Mutating a minibinder against a flavodoxin-like domain

The target is a flavodoxin-like domain-containing protein from the Terrabacteria group.

Target sequence: MFAMQSIVLYVSQVGSTKKYAEDIASSLSTKAVPLKKFKWKEISKYDLIIFGGWVMGGKIRGIDDFLSHYDDMENKNVIIFSSGMSIPSKEGREDIINKNVLDLYHVRYYQLRGSFEMSKLPFFQKVMLKMALKMMGNGNQNGVPPSMIAQFMEHPVEYYDQEGINKIINVANKISNVVEVEVVK

Starting binder sequence: DEFDRFIRALIDALLAVYAAIKKGKEEVIELLDILADLLPFSEQPETRREIKERIAEVKRRIREDQ

Predicted starting complex, target first:
């Protein structure tokens, strides 16, 4: 029996957050649970809480709901990750930390690059985006190849951030097996 | 960069779509935020800044539209 219990909570709609949450949970021999389905009275069972949400406009979906329970996690290890379409950068990371006020909490945050599934957008946004893309294809192309428009409509961003996932798993393992990992160089 | 030109064109097209239908302010603003998240920030800091500033300007115009 390992000394620490962990759980992965997630909010996913338009990207790869669910896949990341499931892969992290599998690597840690635990489960990935949608945030809405998690029974918070059970939080005392866990020493490591990992939360993942997809990000839009710098805001992590579900983060306010998750952090509303932070008082029940103050003595636990908390990892937050976001899945978004941006290539991770210093500026992007800082923008997300600021917009979600993560600095108020004792948490570890990781920005992951993921996929964007246009088919999962709300109806009105999907229509507006399709209209905009069609206008680009019908009008003067400011150096934009037709093939790029078609690819964006079908698979706008497709990426699996193995390096980012490995960082999260490595930190989680260090938390679980601090003595073993730190002694072994 | 082809991706940068694609994003710039899409920002302008989204503004044109909003101007034509005059509905969906928050939906378009959210789409513009998605585009800001797509920007490759790796090699040209000035290009990233310019596109972010254009997105901010377009969002302001949409919010102020009566």

Every structure and outcome here comes from a computed prediction of the interface, and no affinity has been measured.

Trial 1. What happens when D33L puts a leucine in place of an aspartate in the binder's second helix?

Result: The mutant outperforms the starting design in silico. The aspartate lies against target G57, whereas the leucine rests on target M56. Elsewhere, binder L35 reaches target F152 and binder A9 leaves target M136. A methionine offers a greasy surface, which probably suits leucine better than a carboxylate that prefers water. The D33L design becomes the template, the running best on which further mutations are made.

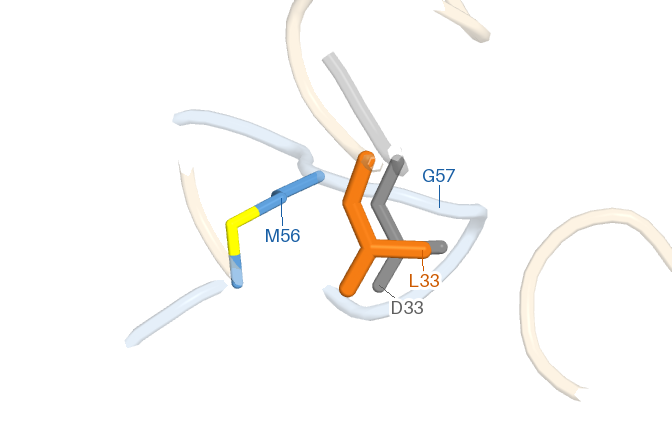
D33L beside target M56 and G57, with the old side chain in gray, the new one in orange and target residues in blue. Only one of the repeated predictions is pictured each time, with dashes for its possible hydrogen bonds; only those that persist from model to model count as bonds in the text.

Trial 2. How does a charge reversal, D37K, fare one turn along that helix?

Result: It is predicted to bind far more weakly than the template. Binder D37 touches target M56, hydrogen bonds to the backbone of target G57 and uses its own backbone to bond with target S86. Lysine holds no lasting contact, and the binder shifts on the target. Losing this attachment to the target's loops is the likely cost, and D37 stays.

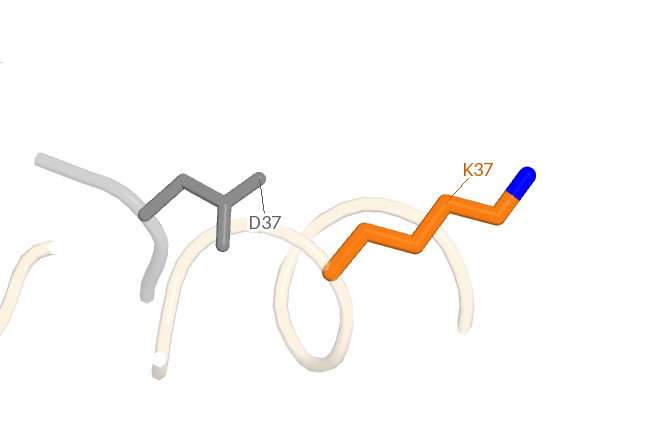
D37K, with the old binder superimposed on the new pose and no target residue near enough to draw.

Trial 3. What does an aromatic ring do in the binder's first helix, with L14F?

Result: The calculation strongly disfavors it. Leucine sits against target M128 and A132, while phenylalanine keeps A132 and trades M128 for L129. In the second helix, binder I34 and L35 lose target M85 and F152, respectively. Both side chains are hydrophobic, so shape may be the difficulty, with the rigid ring disturbing the packing nearby. The template keeps L14.

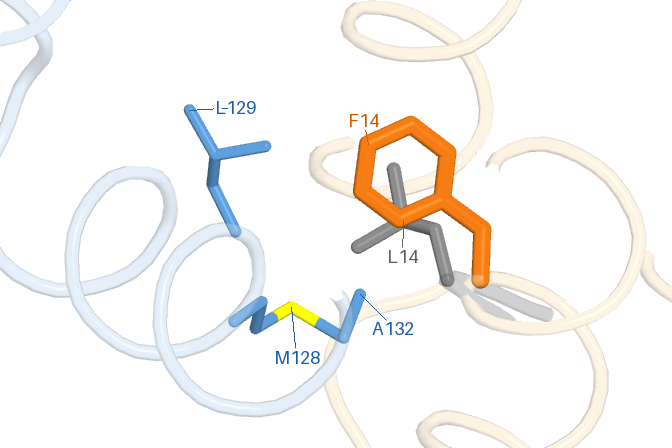
L14F with target M128, L129 and A132.

Trial 4. What follows when A13L enlarges the neighboring binder residue?

Result: This design underperforms by a wide margin in silico. Alanine fits against target A132 and M136, but leucine touches only M136. The binder moves, and its A16 and V17 lose target M135 and M131, respectively. The two proteins appear to approach so closely here that there is room for a methyl group and little more. A13 is retained.

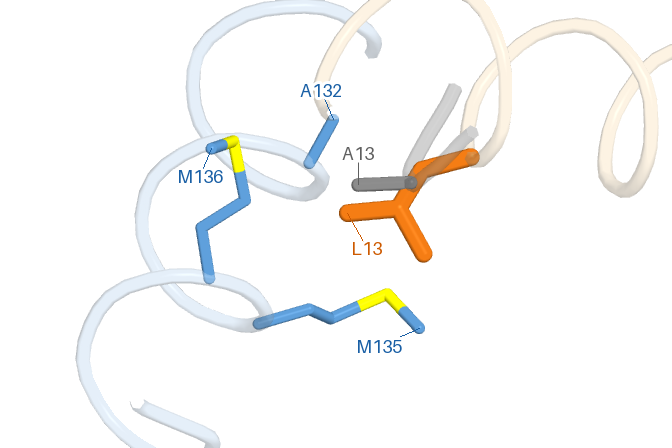
A13L with target A132, M135 and M136.

Trial 5. How does L38R, which adds a long, charged side chain to the binder's second helix, compare with the template?

Result: Predicted binding is much weaker. Leucine touches target M85, and arginine keeps that contact while extending to target F116 and V157. Meanwhile, binder L10 and L35 both lose target F152. The arginine's partners are all nonpolar, so its longer reach probably places a charge where nothing compensates for the loss of water. L38 remains.

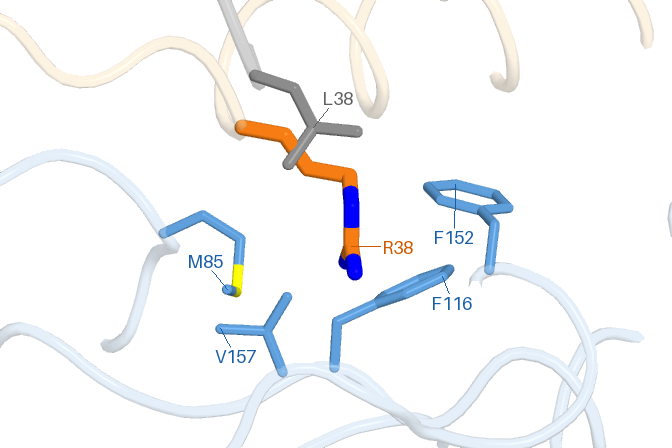
L38R with target M85, F116, F152 and V157.

Trial 6. And what of the same exchange in the binder's first helix, L10R?

Result: It is heavily disfavored by the calculation. Binder L10 nestles among target L129, A132, L133, M136 and F152. The arginine variant cannot be placed on the target with confidence, so its contacts are unknown. A reasonable inference is that this hydrophobic pocket cannot accommodate a long, charged group. The leucine is kept.

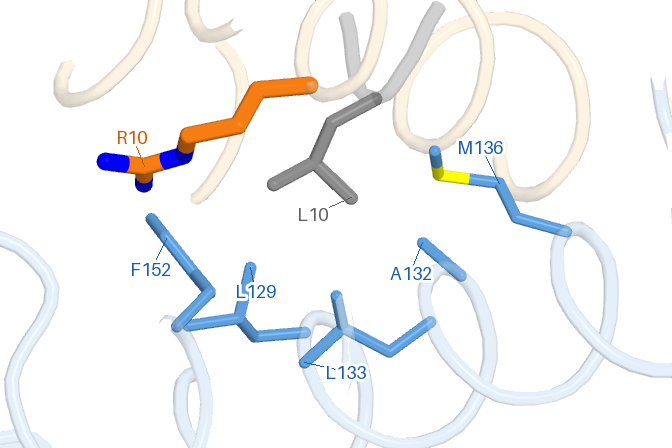
L10R, with the variant overlaid on the earlier design's pose, beside target L129, A132, L133, M136 and F152.

Trial 7. What comes of F41W, a larger ring in the binder's third helix?

Result: The variant underperforms the template in silico. Phenylalanine lies along target E91, G92 and D95, whereas tryptophan finds no stable partner. Binder L10, A16 and I34 also give up some packing. Glycine leaves a shallow spot on a helix, and the one at target G92 may fit a phenyl ring better than a broader indole. The mutation is dropped.

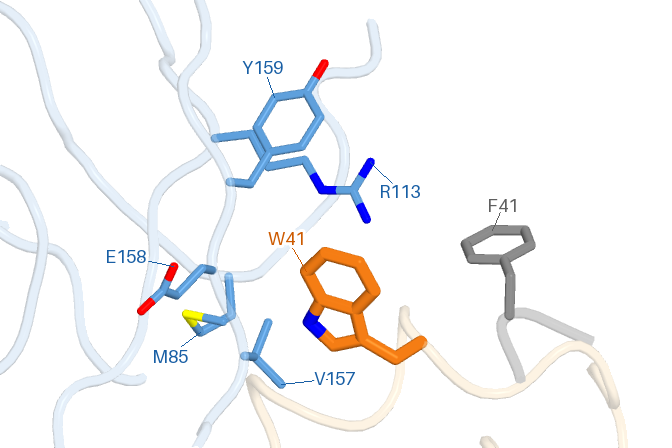
F41W, with the old binder superimposed on the new pose, and target M85, R113, V157, E158 and Y159.

Trial 8. What is the effect of E27D, which shortens an acidic side chain early in the binder's second helix?

Result: The design is predicted to bind more tightly. Both residues lie against target F124 and Q125, but glutamate hydrogen bonds to Q125 through its backbone, while aspartate uses its side chain. Binder L38 also gains target V157, although binder I34 and L35 lose target M85 and F152, respectively. The shorter chain may present its carboxylate at a better distance from the glutamine. The template now carries D33L and E27D.

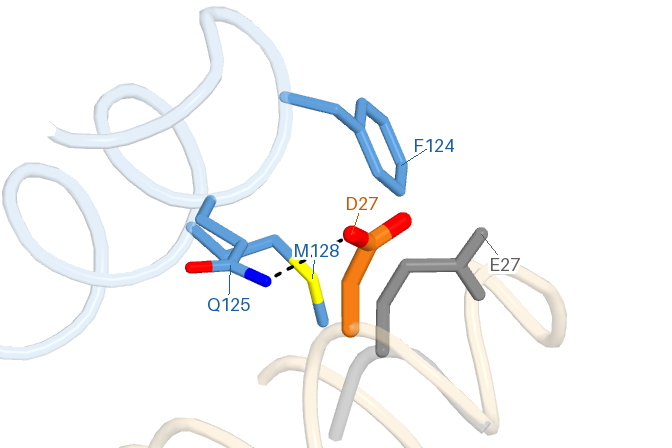
E27D with target F124, Q125 and M128.

Trial 9. What if F41A removes the ring from the binder's third helix?

Result: In silico, it falls far below the new template. Alanine keeps none of the packing on target E91, G92 and D95. Farther along the helix, binder Q44 loses its hydrogen bond to target S86, and binder R48 leaves target G57. Since tryptophan also loses the ring's contacts, phenylalanine seems well sized to seat this helix, and it stays.

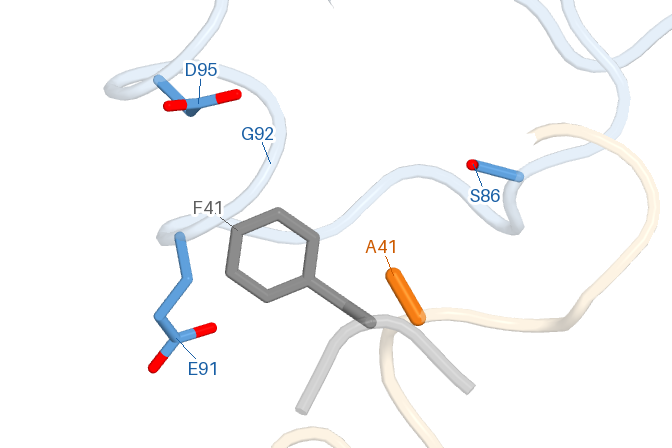
F41A with target S86, E91, G92 and D95.

Trial 10. How does K52R, one positive residue for another in the binder's third helix, turn out?

Result: The calculation disfavors it sharply. Neither side chain has a persistent contact with the target. Binder F41, Q44 and R48 lose contacts while binder E2 and A9 gain some, which could reflect an indirect change in how the third helix sits. Contacts at position 52 itself offer no explanation. The template keeps its lysine.

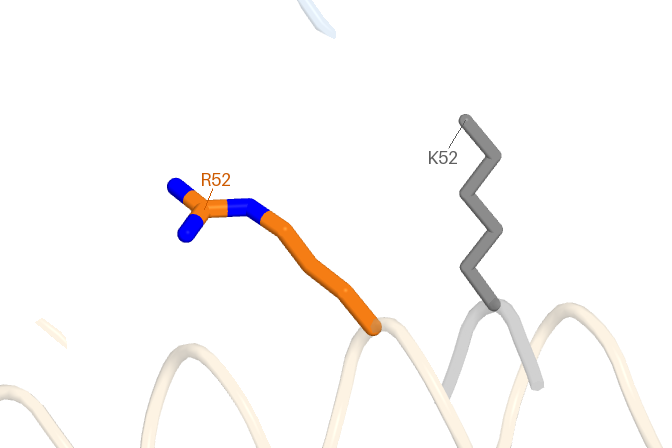
K52R, with the old binder overlaid on the new pose and no target residue within drawing range.

Trial 11. What does shortening an acid do at the start of the binder's first helix, with E2D?

Result: Much weaker binding is predicted. Glutamate rests on target M148, and aspartate meets target P145 instead. In the second helix, binder L31, I34 and L38 lose target L121, M56 and V157, respectively. The shorter reach or those distant losses could be responsible. The same exchange is favored at binder position 27, so its value depends on the surroundings. E2 is retained.

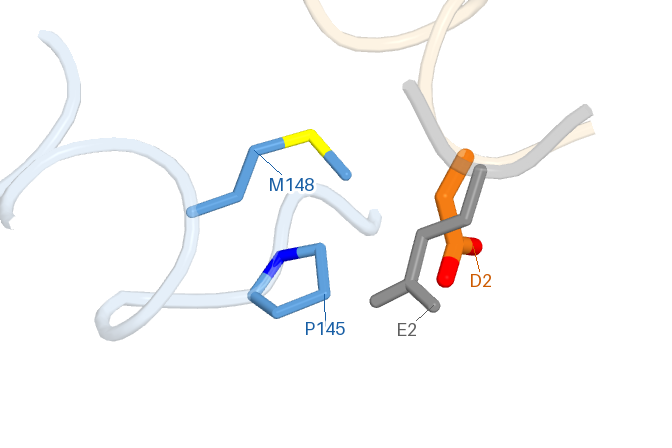
E2D with target P145 and M148.

Trial 12. What happens when A20M adds a flexible, nonpolar side chain late in the binder's first helix?

Result: The mutant greatly underperforms in silico. Alanine has no regular partner on the target, and methionine only grazes target M131 and M135. Binder D37 loses its hydrogen bond to target G57, while binder I34 and L38 each lose some packing. The marginal new contact apparently cannot make up for these losses, and A20 stays.

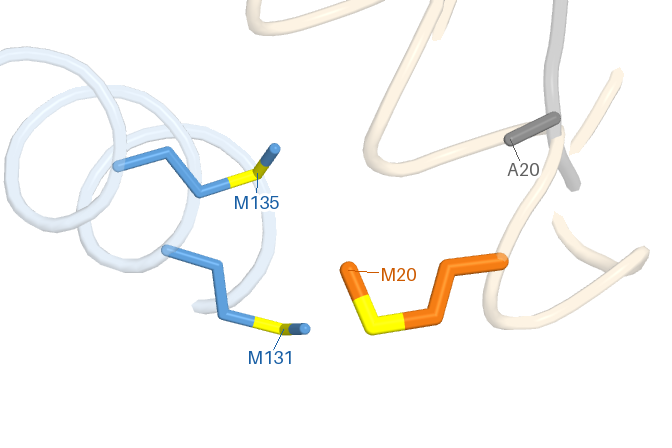
A20M, with the old binder superimposed on the new pose, beside target M131 and M135.

Trial 13. How does the design respond to D12H, a histidine for an acid in the binder's first helix?

Result: It is disfavored by the calculation. Neither residue engages the target consistently, and no contact is gained or lost elsewhere, so the contacts leave this outcome unexplained. The template is unchanged.

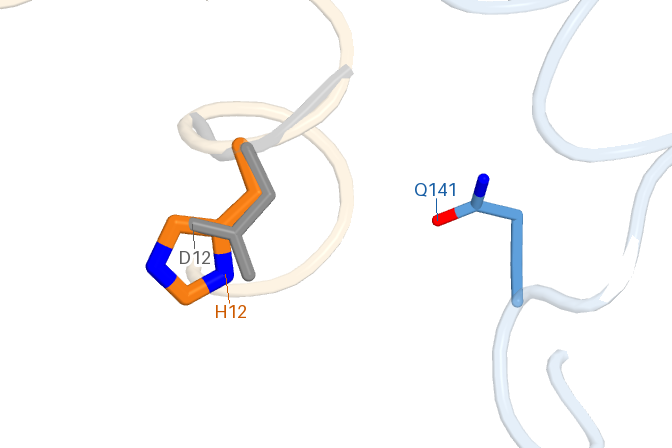
D12H with target Q141.

Trial 14. What about A36D, which adds a negative charge to the binder's second helix?

Result: This variant is predicted to bind more weakly. Position 36 makes no sustained target contact in either form. Packing is redistributed, with gains at binder A9, I34 and L35 and losses at binder F6, L10 and L14. Aspartate is a poorer helix former than alanine and here adjoins binder D37, so the cost may arise within the binder. A36 is kept.

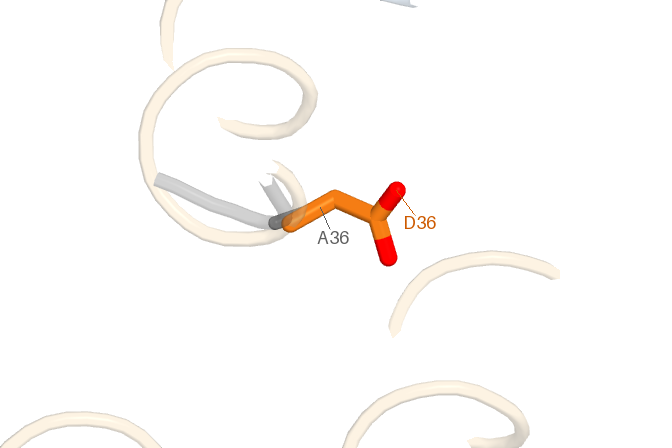
A36D, with no target residue close enough to show.

Trial 15. Where does E30N, a shorter and neutral side chain in the binder's second helix, leave the design?

Result: It ends up far behind the template in silico. Glutamate hydrogen bonds to target Q13 and Q125 and lies against target M56. Asparagine merely brushes M56 and Q125, and the hydrogen bonds disappear. Bridging the glutamines probably takes glutamate's length, its charge or both. Although binder L38 gains target F152, the mutation is not carried forward.

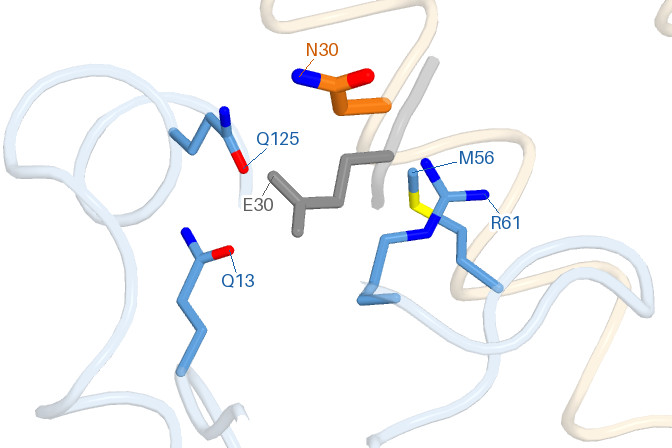
E30N with target Q13, M56, R61 and Q125.

Trial 16. What does a proline do in the binder's second helix, with D37P?

Result: The calculation strongly disfavors the change. The backbone hydrogen bond to target S86 survives, but the bond to the backbone of target G57 is gone, and binder E30, L31 and L38 lose some packing. Proline may distort the helix. Lysine at this position also forfeits the bond to target G57, however, which suggests that the aspartate side chain itself matters. D37 remains.

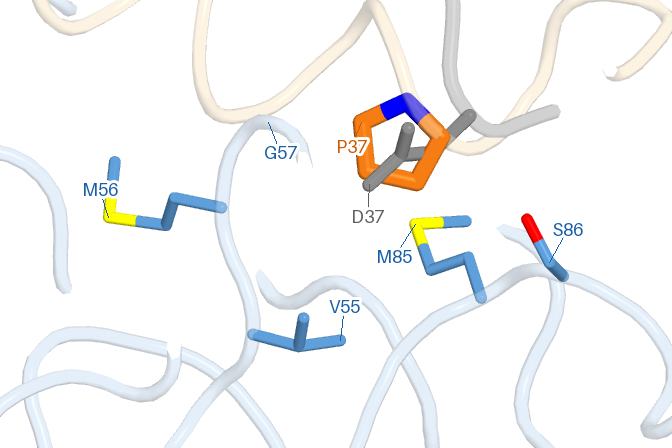
D37P with target V55, M56, G57, M85 and S86.

The best design overall carries D33L and E27D. It far outperforms the starting design in silico, and its interface is predicted with confidence.

Final binder sequence: DEFDRFIRALIDALLAVYAAIKKGKEDVIELLLILADLLPFSEQPETRREIKERIAEVKRRIREDQ

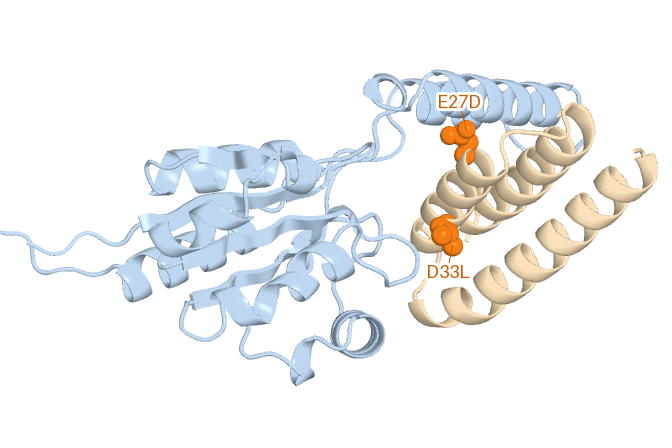
The whole final complex, with the target in pale blue, the binder in pale orange and the changed side chains, L33 and D27, as orange spheres.

What, then, does this target want from a binder? The predictions favor a closely fitted hydrophobic face on the first helix. Binder F6 and L10 cover the patch around target L133, M136 and F152, while binder A13, L14, V17 and I21 follow the target helix that runs through M128 and A132. Size matters along this face, with alanine preferred to leucine at position 13 and leucine to phenylalanine at position 14. At its start, binder E2 fares better than a shorter acid.

On the binder's second helix, the calculation favors nonpolar L31, L33, I34 and L38 interspersed with well-placed acids: a short D27 for target Q125, a longer E30 between target Q13 and Q125, and D37 for the backbone of target G57. On the third helix, it prefers binder F41 against target E91, G92 and D95 to either a larger ring or none.

The predictions argue against putting charge at binder positions 10 and 38, adding bulk where the fit is already close, and replacing the hydrogen-bonding acids with other chemistry. They also disfavor the mutations tried at binder positions 12, 20, 36 and 52, so a residue without a steady target contact is not necessarily free to change.